# Shaping a minibinder for a nuclear transport factor 2 family protein

A phenylalanine on a beta strand marks this binding site, which also offers a pair of leucines, a loop proline and several acidic side chains. The target is a bacterial protein of the nuclear transport factor 2 family, and the binder is a helical design of 68 residues.

Target sequence: MQTTRDLTAIGETVHTYFEGMHLGDTARLRQAFHPQAFLFGYFNDAFCHDSLDAWMREVESTPKPAENGEPFDMRIVATDVTGRVATVKVAALYLGLRFTDYLTLAQFGERWQIVNKAYHHD

Starting binder: SYAYILESPSPEEFLRRYREGARRAFLRGDESGIRELIAIGRSVSSEETRYAAPAAWLAGYQLARREQ

The two are predicted to dock like this:
Amino acid sequence: MQTTRDLTAIGETVHTYFEGMHLGDTARLRQAFHPQAFLFGYFNDAFCHDSLDAWMREVESTPKPAENGEPFDMRIVATDVTGRVATVKVAALYLGLRFTDYLTLAQFGERWQIVNKAYHHD
Amino acid sequence: SYAYILESPSPEEFLRRYREGARRAFLRGDESGIRELIAIGRSVSSEETRYAAPAAWLAGYQLARREQ
Repeated sequence: MQTTRDLTAIGETVHTYFEGMHLGDTARLRQAFHPQAFLFGYFNDAFCHDSLDAWMREVESTPKPAENGEPFDMRIVATDVTGRVATVKVAALYLGLRFTDYLTLAQFGERWQIVNKAYHHD
Repeated sequence: SYAYILESPSPEEFLRRYREGARRAFLRGDESGIRELIAIGRSVSSEETRYAAPAAWLAGYQLARREQ
């Protein structure tokens, strides 16, 4: 059953993800993501599929949104929790693009971490 | 030198040239070119184009990675 404590912890993990993206902060992103997480989605009309480490190298190479003066505009659209797993739908401004993310999270002890990100931009 | 990107006649052409510049710089390991391109992207007065430049960069980076 879903609890207030689980929703709060999931929200904290997802907001750490938002901060990591906006700041280009791979330390925050590695806190939010499980080390074995995978990312896949569509960018520039191409299917992308990356390990967490490959994605961290990409983030490190990309000019940071906050340093470019990009406004912070990322929010949770919906959260669905069953037991020790959850999905979260996100709407995010990132690199001038409107992304939709579907995040899959799992609970490890008291921590919730993102184990998968699927993404598409408008 | 990537200065020609600053001579782009439109935001669309700027972003196309910026993507191609990033692709070439990463393929060649051109550290000084990478620094120049970062400065060029930050120098754009149009907020819309300036915010879009990192996505063009990322597209160029991904193209270079696939070619290595």

All structures and effects on binding come from a computer model, not from measurement. Each trial edits the parent, meaning the best binder so far.

## Trial 1: R65H

Problem: What does R65H, near the end of the binder's fourth helix, do?

Solution: Predicted affinity falls sharply. In the parent, Arg65 forms a salt bridge with target Asp50, whereas the variant cannot be placed reliably on the target. Histidine is shorter and mostly uncharged, so it probably cannot maintain that pairing. The starting design remains the parent.

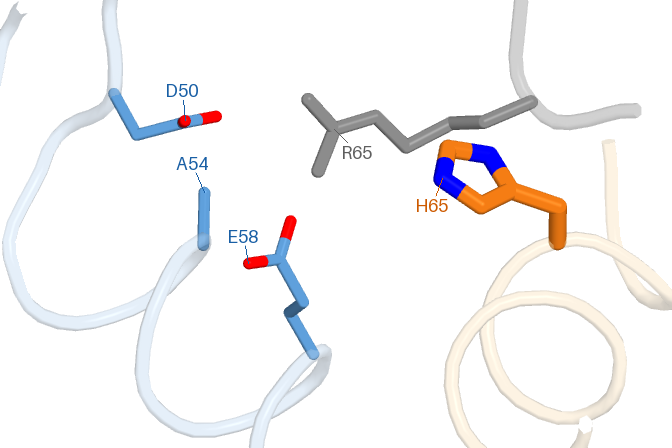
R65H is overlaid on the parent's pose, with the old side chain in gray, the new one in orange and target Asp50, Ala54 and Glu58 in blue. Only one of the repeated predictions is pictured each time, with dashes for its possible hydrogen bonds; the discussion ignores those that don't recur across predictions.

## Trial 2: Y51R

Problem: How does the binder respond to Y51R, early in helix 4?

Solution: It is predicted to bind more tightly. Binder Tyr51 lies against target Gly69, Glu70 and Pro71 and hydrogen-bonds to the backbones of Gly69 and Gly96. Arginine only grazes target Pro71, Leu95 and Gly96, and binder Pro54 loses its contact with target Pro63. These sparser contacts do not explain the gain. Y51R is carried forward.

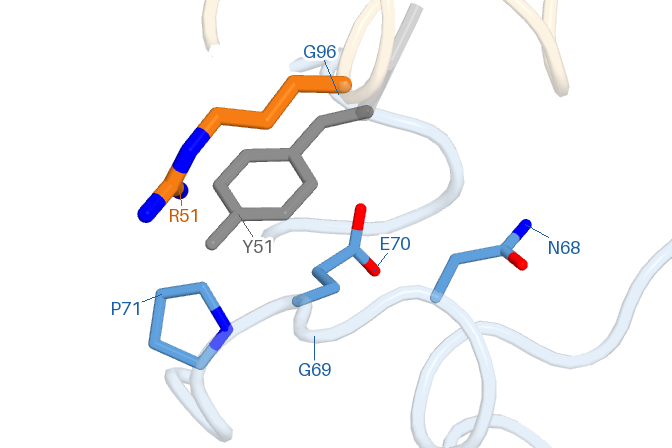
Y51R is shown with target Asn68, Gly69, Glu70, Pro71 and Gly96.

## Trial 3: F26M

Problem: What follows from F26M in helix 2?

Solution: The edit is predicted to be very harmful and is dropped. Binder Phe26 rests against target Ser61, but with methionine no dependable complex emerges. A flexible chain may be a poor substitute for the ring's flat, rigid surface.

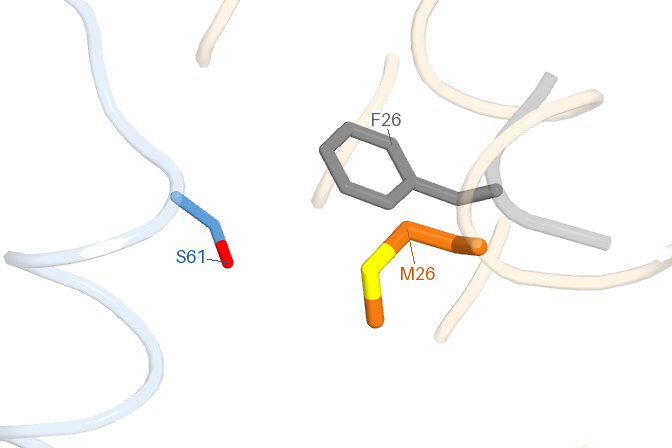
F26M is laid onto the parent's pose beside target Ser61.

## Trial 4: R65N

Problem: How does R65N in helix 4 fare?

Solution: The variant is predicted to bind far more weakly. In this parent, Arg65 forms salt bridges with both target Asp50 and Glu58, while the variant's placement is uncertain. Like histidine, asparagine lacks arginine's reach and steady positive charge, which suggests that these matter at the acidic patch. Arg65 stays.

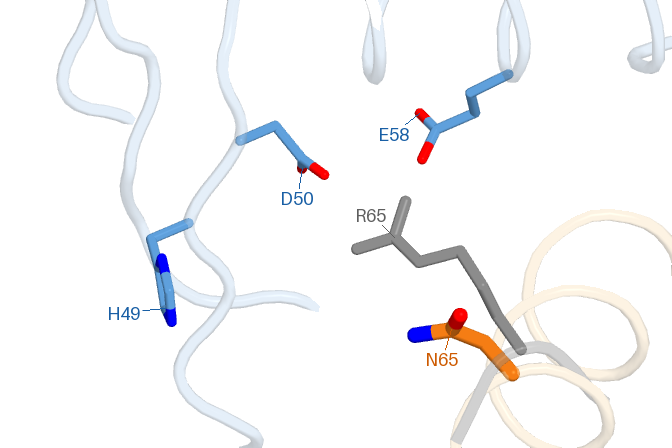
R65N is superimposed on the parent's pose near target His49, Asp50 and Glu58.

## Trial 5: W57Y and Y61F

Problem: What happens when W57Y and Y61F change two aromatic residues in helix 4?

Solution: Predicted affinity drops steeply, and neither edit is kept. Binder Trp57 hydrogen-bonds to the backbone of target Ser61 and leans on Pro63, while binder Tyr61 lies against target Glu58 and Ser61. The variant has no trustworthy bound structure. Losing the indole, the hydroxyl at position 61, or both could be responsible.

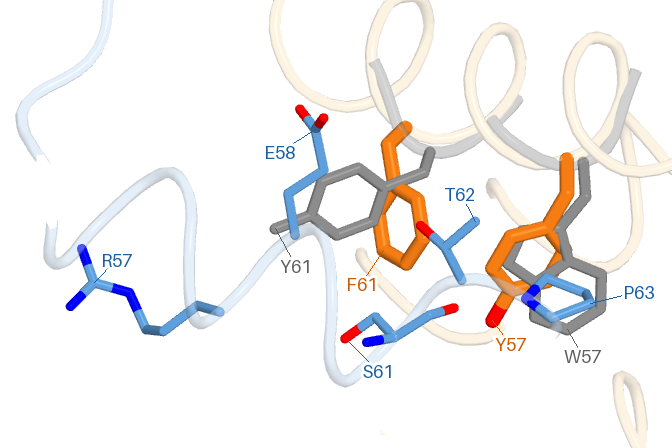
W57Y and Y61F appear on the parent's pose with target Arg57, Glu58, Ser61, Thr62 and Pro63.

## Trial 6: Q62K

Problem: What is the effect of Q62K in helix 4?

Solution: Predicted affinity rises. Binder Gln62 makes a hydrogen bond to target Glu58. Lysine replaces it with a salt bridge and also lies against target Phe43 and Cys48. A charged tip on a long hydrocarbon stem seems well suited to a spot where acidic and nonpolar surfaces meet. Binder Arg51 also gains a hydrogen bond to the backbone of target Gly69. Q62K joins the parent.

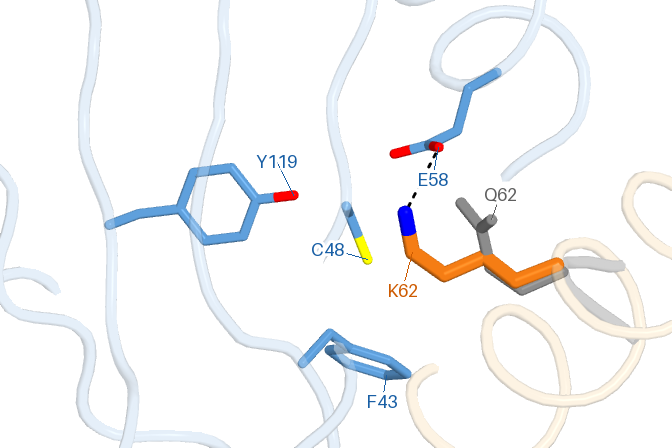
Q62K is shown among target Phe43, Cys48, Glu58 and Tyr119.

## Trial 7: I38L and S45P

Problem: What comes of pairing I38L in helix 3 with S45P in the following loop?

Solution: The pair is predicted to be helpful, and both edits are kept. Binder Ile38 has no lasting contact with the target, but leucine, which branches farther from the backbone, reaches target Pro63. Position 45 makes no steady contact before or after, though proline may stiffen the loop. Either edit could account for the gain.

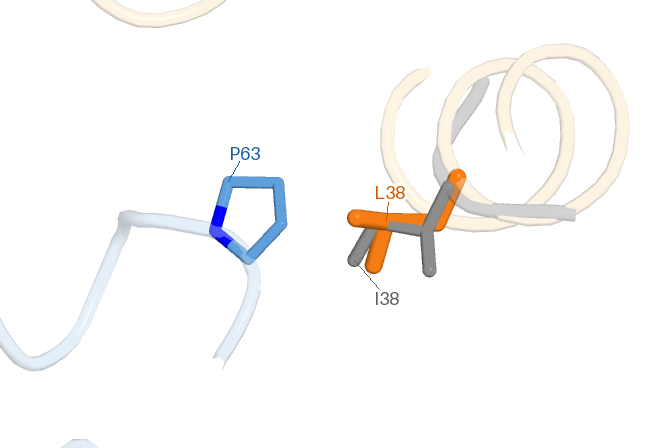
I38L is shown next to target Pro63.

## Trial 8: I34L

Problem: How does I34L in helix 3 affect the design?

Solution: The variant is predicted to bind more tightly and becomes the parent. Neither isoleucine nor leucine touches the target consistently here, so the contacts offer no explanation. A change in the binder's internal packing is one possibility.

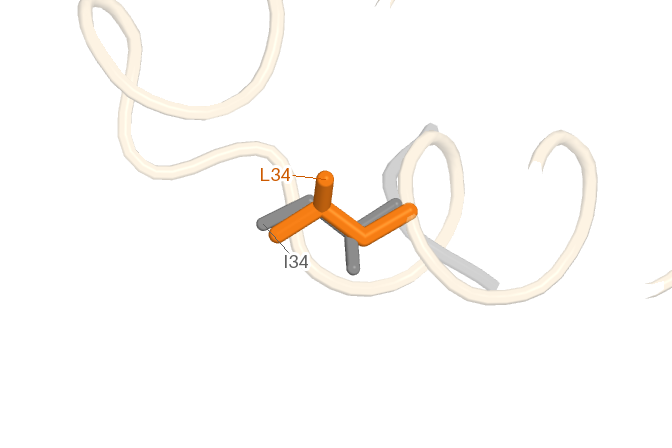
I34L is shown with no target residue close enough to draw.

## Trial 9: A55S and L58A

Problem: What do A55S and L58A do together in helix 4?

Solution: Predicted affinity falls, so the parent stands. Binder Leu58 nestles against target Phe43, Glu58 and Leu95, whereas alanine merely brushes Phe43 and Leu95. Ser55 keeps Ala55's contact with target Leu97. Elsewhere, target Asn68 trades its hydrogen bond with binder Arg50 for one with Arg42, and binder Pro54 loses contact with target Pro63. Reduced nonpolar packing is a plausible cause, although the edits are not tested separately.

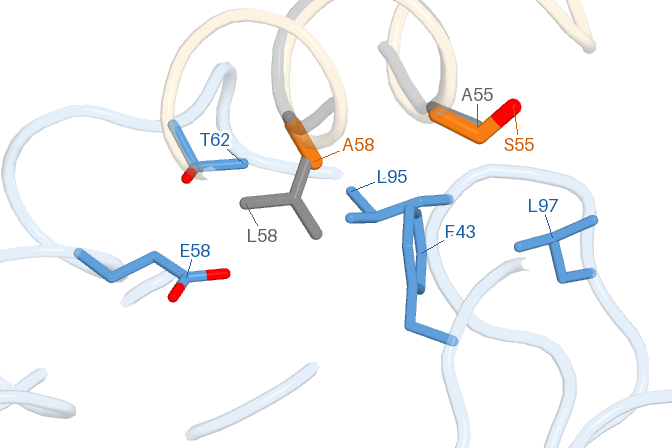
L58A and A55S are shown with target Phe43, Glu58, Thr62, Leu95 and Leu97.

## Trial 10: R51V

Problem: Where does R51V, early in helix 4, leave the binder?

Solution: Predicted affinity is essentially unchanged, and the parent keeps Arg51. That arginine only skims target Asn68, Leu95 and Gly96, and valine skims the latter two. The hydrogen bond to target Asn68 again shifts from binder Arg50 to Arg42. Such light contact suggests that neither length nor charge is needed at position 51.

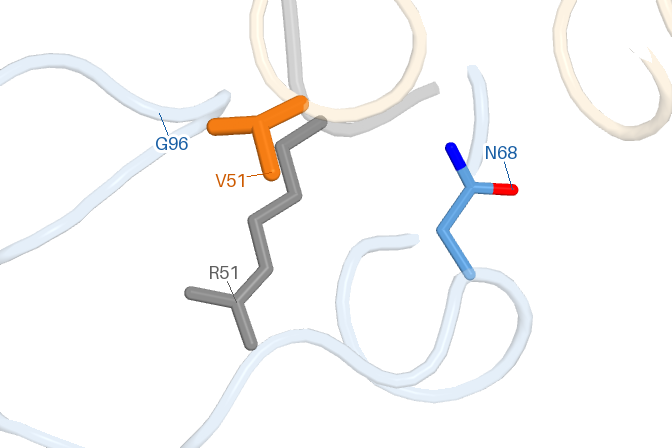
R51V is shown near target Asn68 and Gly96.

## Trial 11: R51Y and Y61F

Problem: What results from combining R51Y and Y61F in helix 4?

Solution: The design is predicted to bind much more weakly and is set aside. In the parent, Arg51 lightly touches target Asn68, Leu95 and Gly96, and Tyr61 meets target Glu58 and Ser61. The variant's contacts cannot be read with confidence. Tyr51 already ranks below arginine in trial 2, but the lost hydroxyl at position 61 may also contribute.

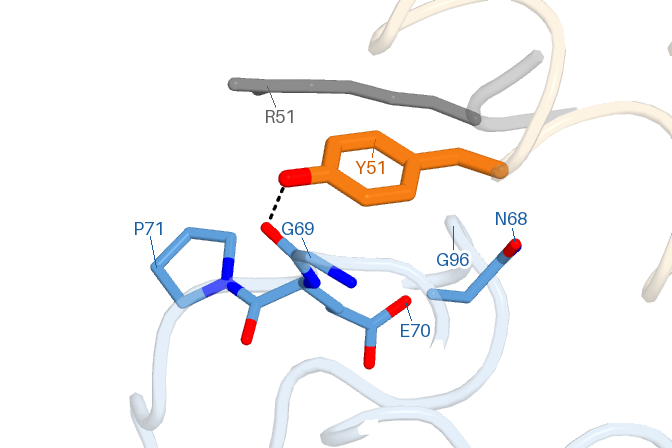
R51Y is shown with target Asn68, Gly69, Glu70, Pro71 and Gly96.

## Trial 12: R42G and Y61F

Problem: How does R42G in helix 3 combine with Y61F in helix 4?

Solution: Together they are predicted to be very harmful, and both are discarded. The parent's Arg42 forms a salt bridge with target Glu67, and its Tyr61 rests on target Glu58 and Ser61. The variant finds no convincing fit. Glycine cannot make the bridge and may loosen the helix. Y61F also features in the large losses of trials 5 and 11, which casts suspicion on it without isolating its effect.

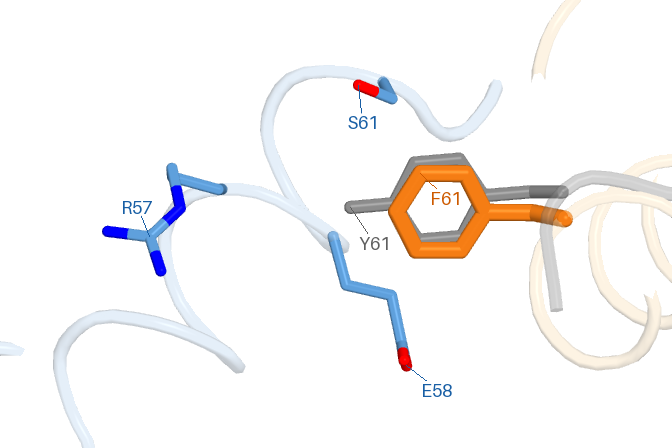
Y61F is shown beside target Arg57, Glu58 and Ser61.

## Trial 13: F26Q and R50H

Problem: What happens with F26Q in helix 2 and R50H in helix 4?

Solution: Predicted affinity plunges, leaving the parent in place. Binder Phe26 sits against target Ser61, and binder Arg50 uses its backbone to hydrogen-bond with target Asn68. How the variant would sit is unresolved. Histidine could in principle keep a backbone bond, and trial 3 points toward the missing ring, but R50H may share the responsibility.

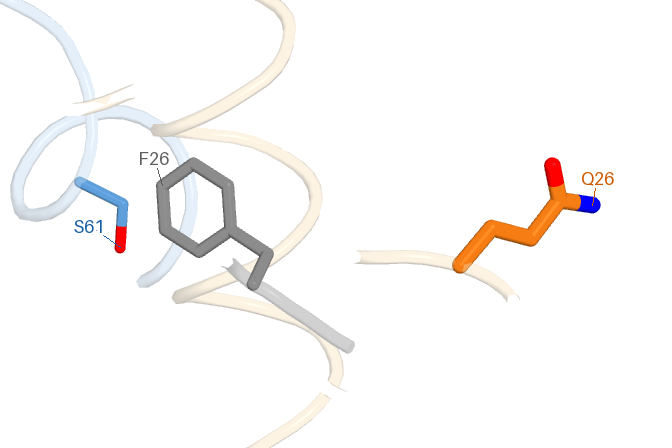
F26Q is overlaid on the parent's pose next to target Ser61.

## Trial 14: R51N and A59Q

Problem: What do R51N and A59Q bring to helix 4?

Solution: They are predicted to be harmless but offer no advantage, so neither is adopted. Asn51 retains Arg51's faint contact with target Leu95 and Gly96. Binder Ala59 hardly reaches target Phe43 and Asn44, while glutamine presses against both and hydrogen-bonds to Asn44. Target Asn68 once more switches from binder Arg50 to Arg42. Added contacts do not guarantee higher predicted affinity.

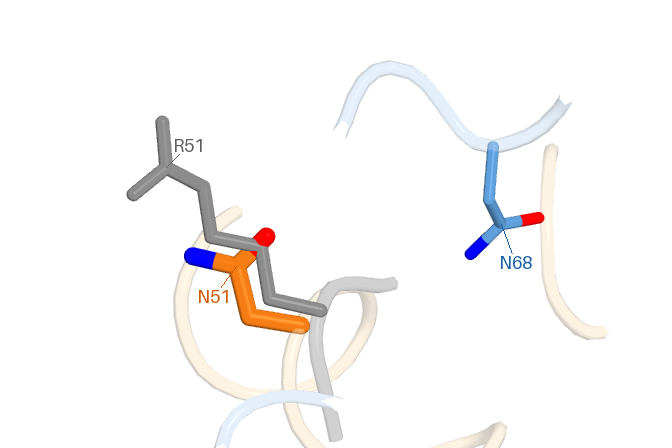
R51N is shown near target Asn68.

## Trial 15: A55W

Problem: How does the design take A55W in helix 4?

Solution: It is predicted to bind far more weakly, and Ala55 stays. That alanine's methyl group sits against target Leu97, whereas the tryptophan variant yields no reliable arrangement. The helix probably runs too close to the target here to admit a bulky ring.

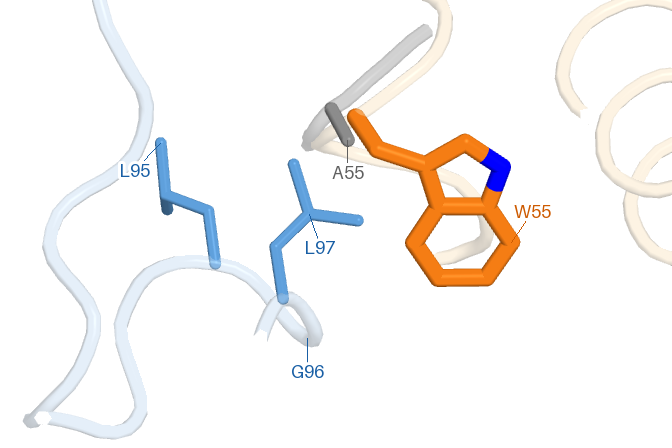
A55W is shown with target Leu95, Gly96 and Leu97.

## Trial 16: K62N

Problem: What does K62N in helix 4 change?

Solution: Predicted affinity falls a long way, and the edit is rejected. Binder Lys62 contacts target Phe43 and Cys48 and pairs with Glu58, while the variant has no well-defined bound position. Lysine outranks both glutamine and asparagine, suggesting that reach and positive charge count here.

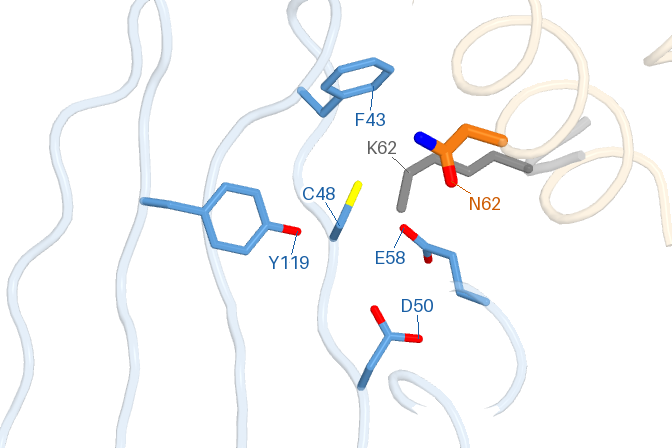
K62N is shown among target Phe43, Cys48, Asp50, Glu58 and Tyr119.

## What this target wants from a binder

The best design is the parent established in trial 8. It carries I34L, I38L, S45P, Y51R and Q62K and is predicted to bind far more tightly than the starting binder.

Final binder: SYAYILESPSPEEFLRRYREGARRAFLRGDESGLRELLAIGRSVPSEETRRAAPAAWLAGYKLARREQ

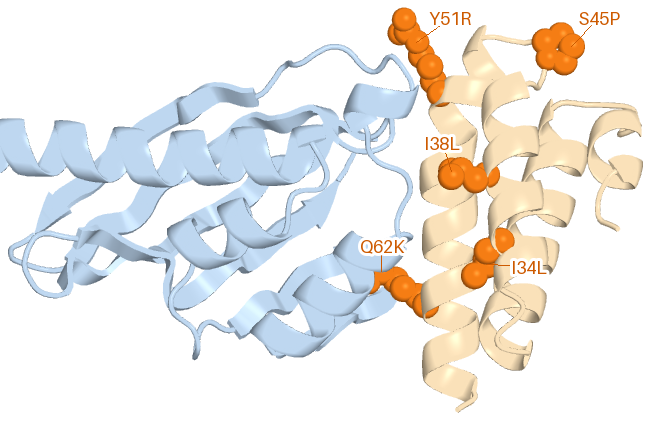
The final complex is shown with the target in pale blue, the binder in pale orange and the side chains that differ from the start as orange spheres.

The predictions favor an interface built on helix 4, with long, positive side chains facing the target's acids. Binder Lys62 pairs with target Glu58, and binder Arg65 with target Asp50. From helix 3, Arg42 pairs with target Glu67, though it is never edited alone.

They also favor closely fitted nonpolar groups: a small Ala55 against target Leu97, a larger Leu58 against target Phe43 and Leu95, and Leu38 and Pro54 on target Pro63. The binder's aromatic Phe26, Trp57 and Tyr61 gather around target Ser61, and its Arg50 backbone bonds to target Asn68. Away from the interface, leucine is preferred to isoleucine at binder position 34.

Binder position 51 accepts arginine, valine or, alongside A59Q, asparagine, but does less well with tyrosine. The predictions argue most directly against shorter, neutral residues at 62 and 65, great bulk at 55 and loss of the ring at 26. On the weaker evidence of paired edits, they also discourage trimming Leu58 or replacing Trp57 and Tyr61.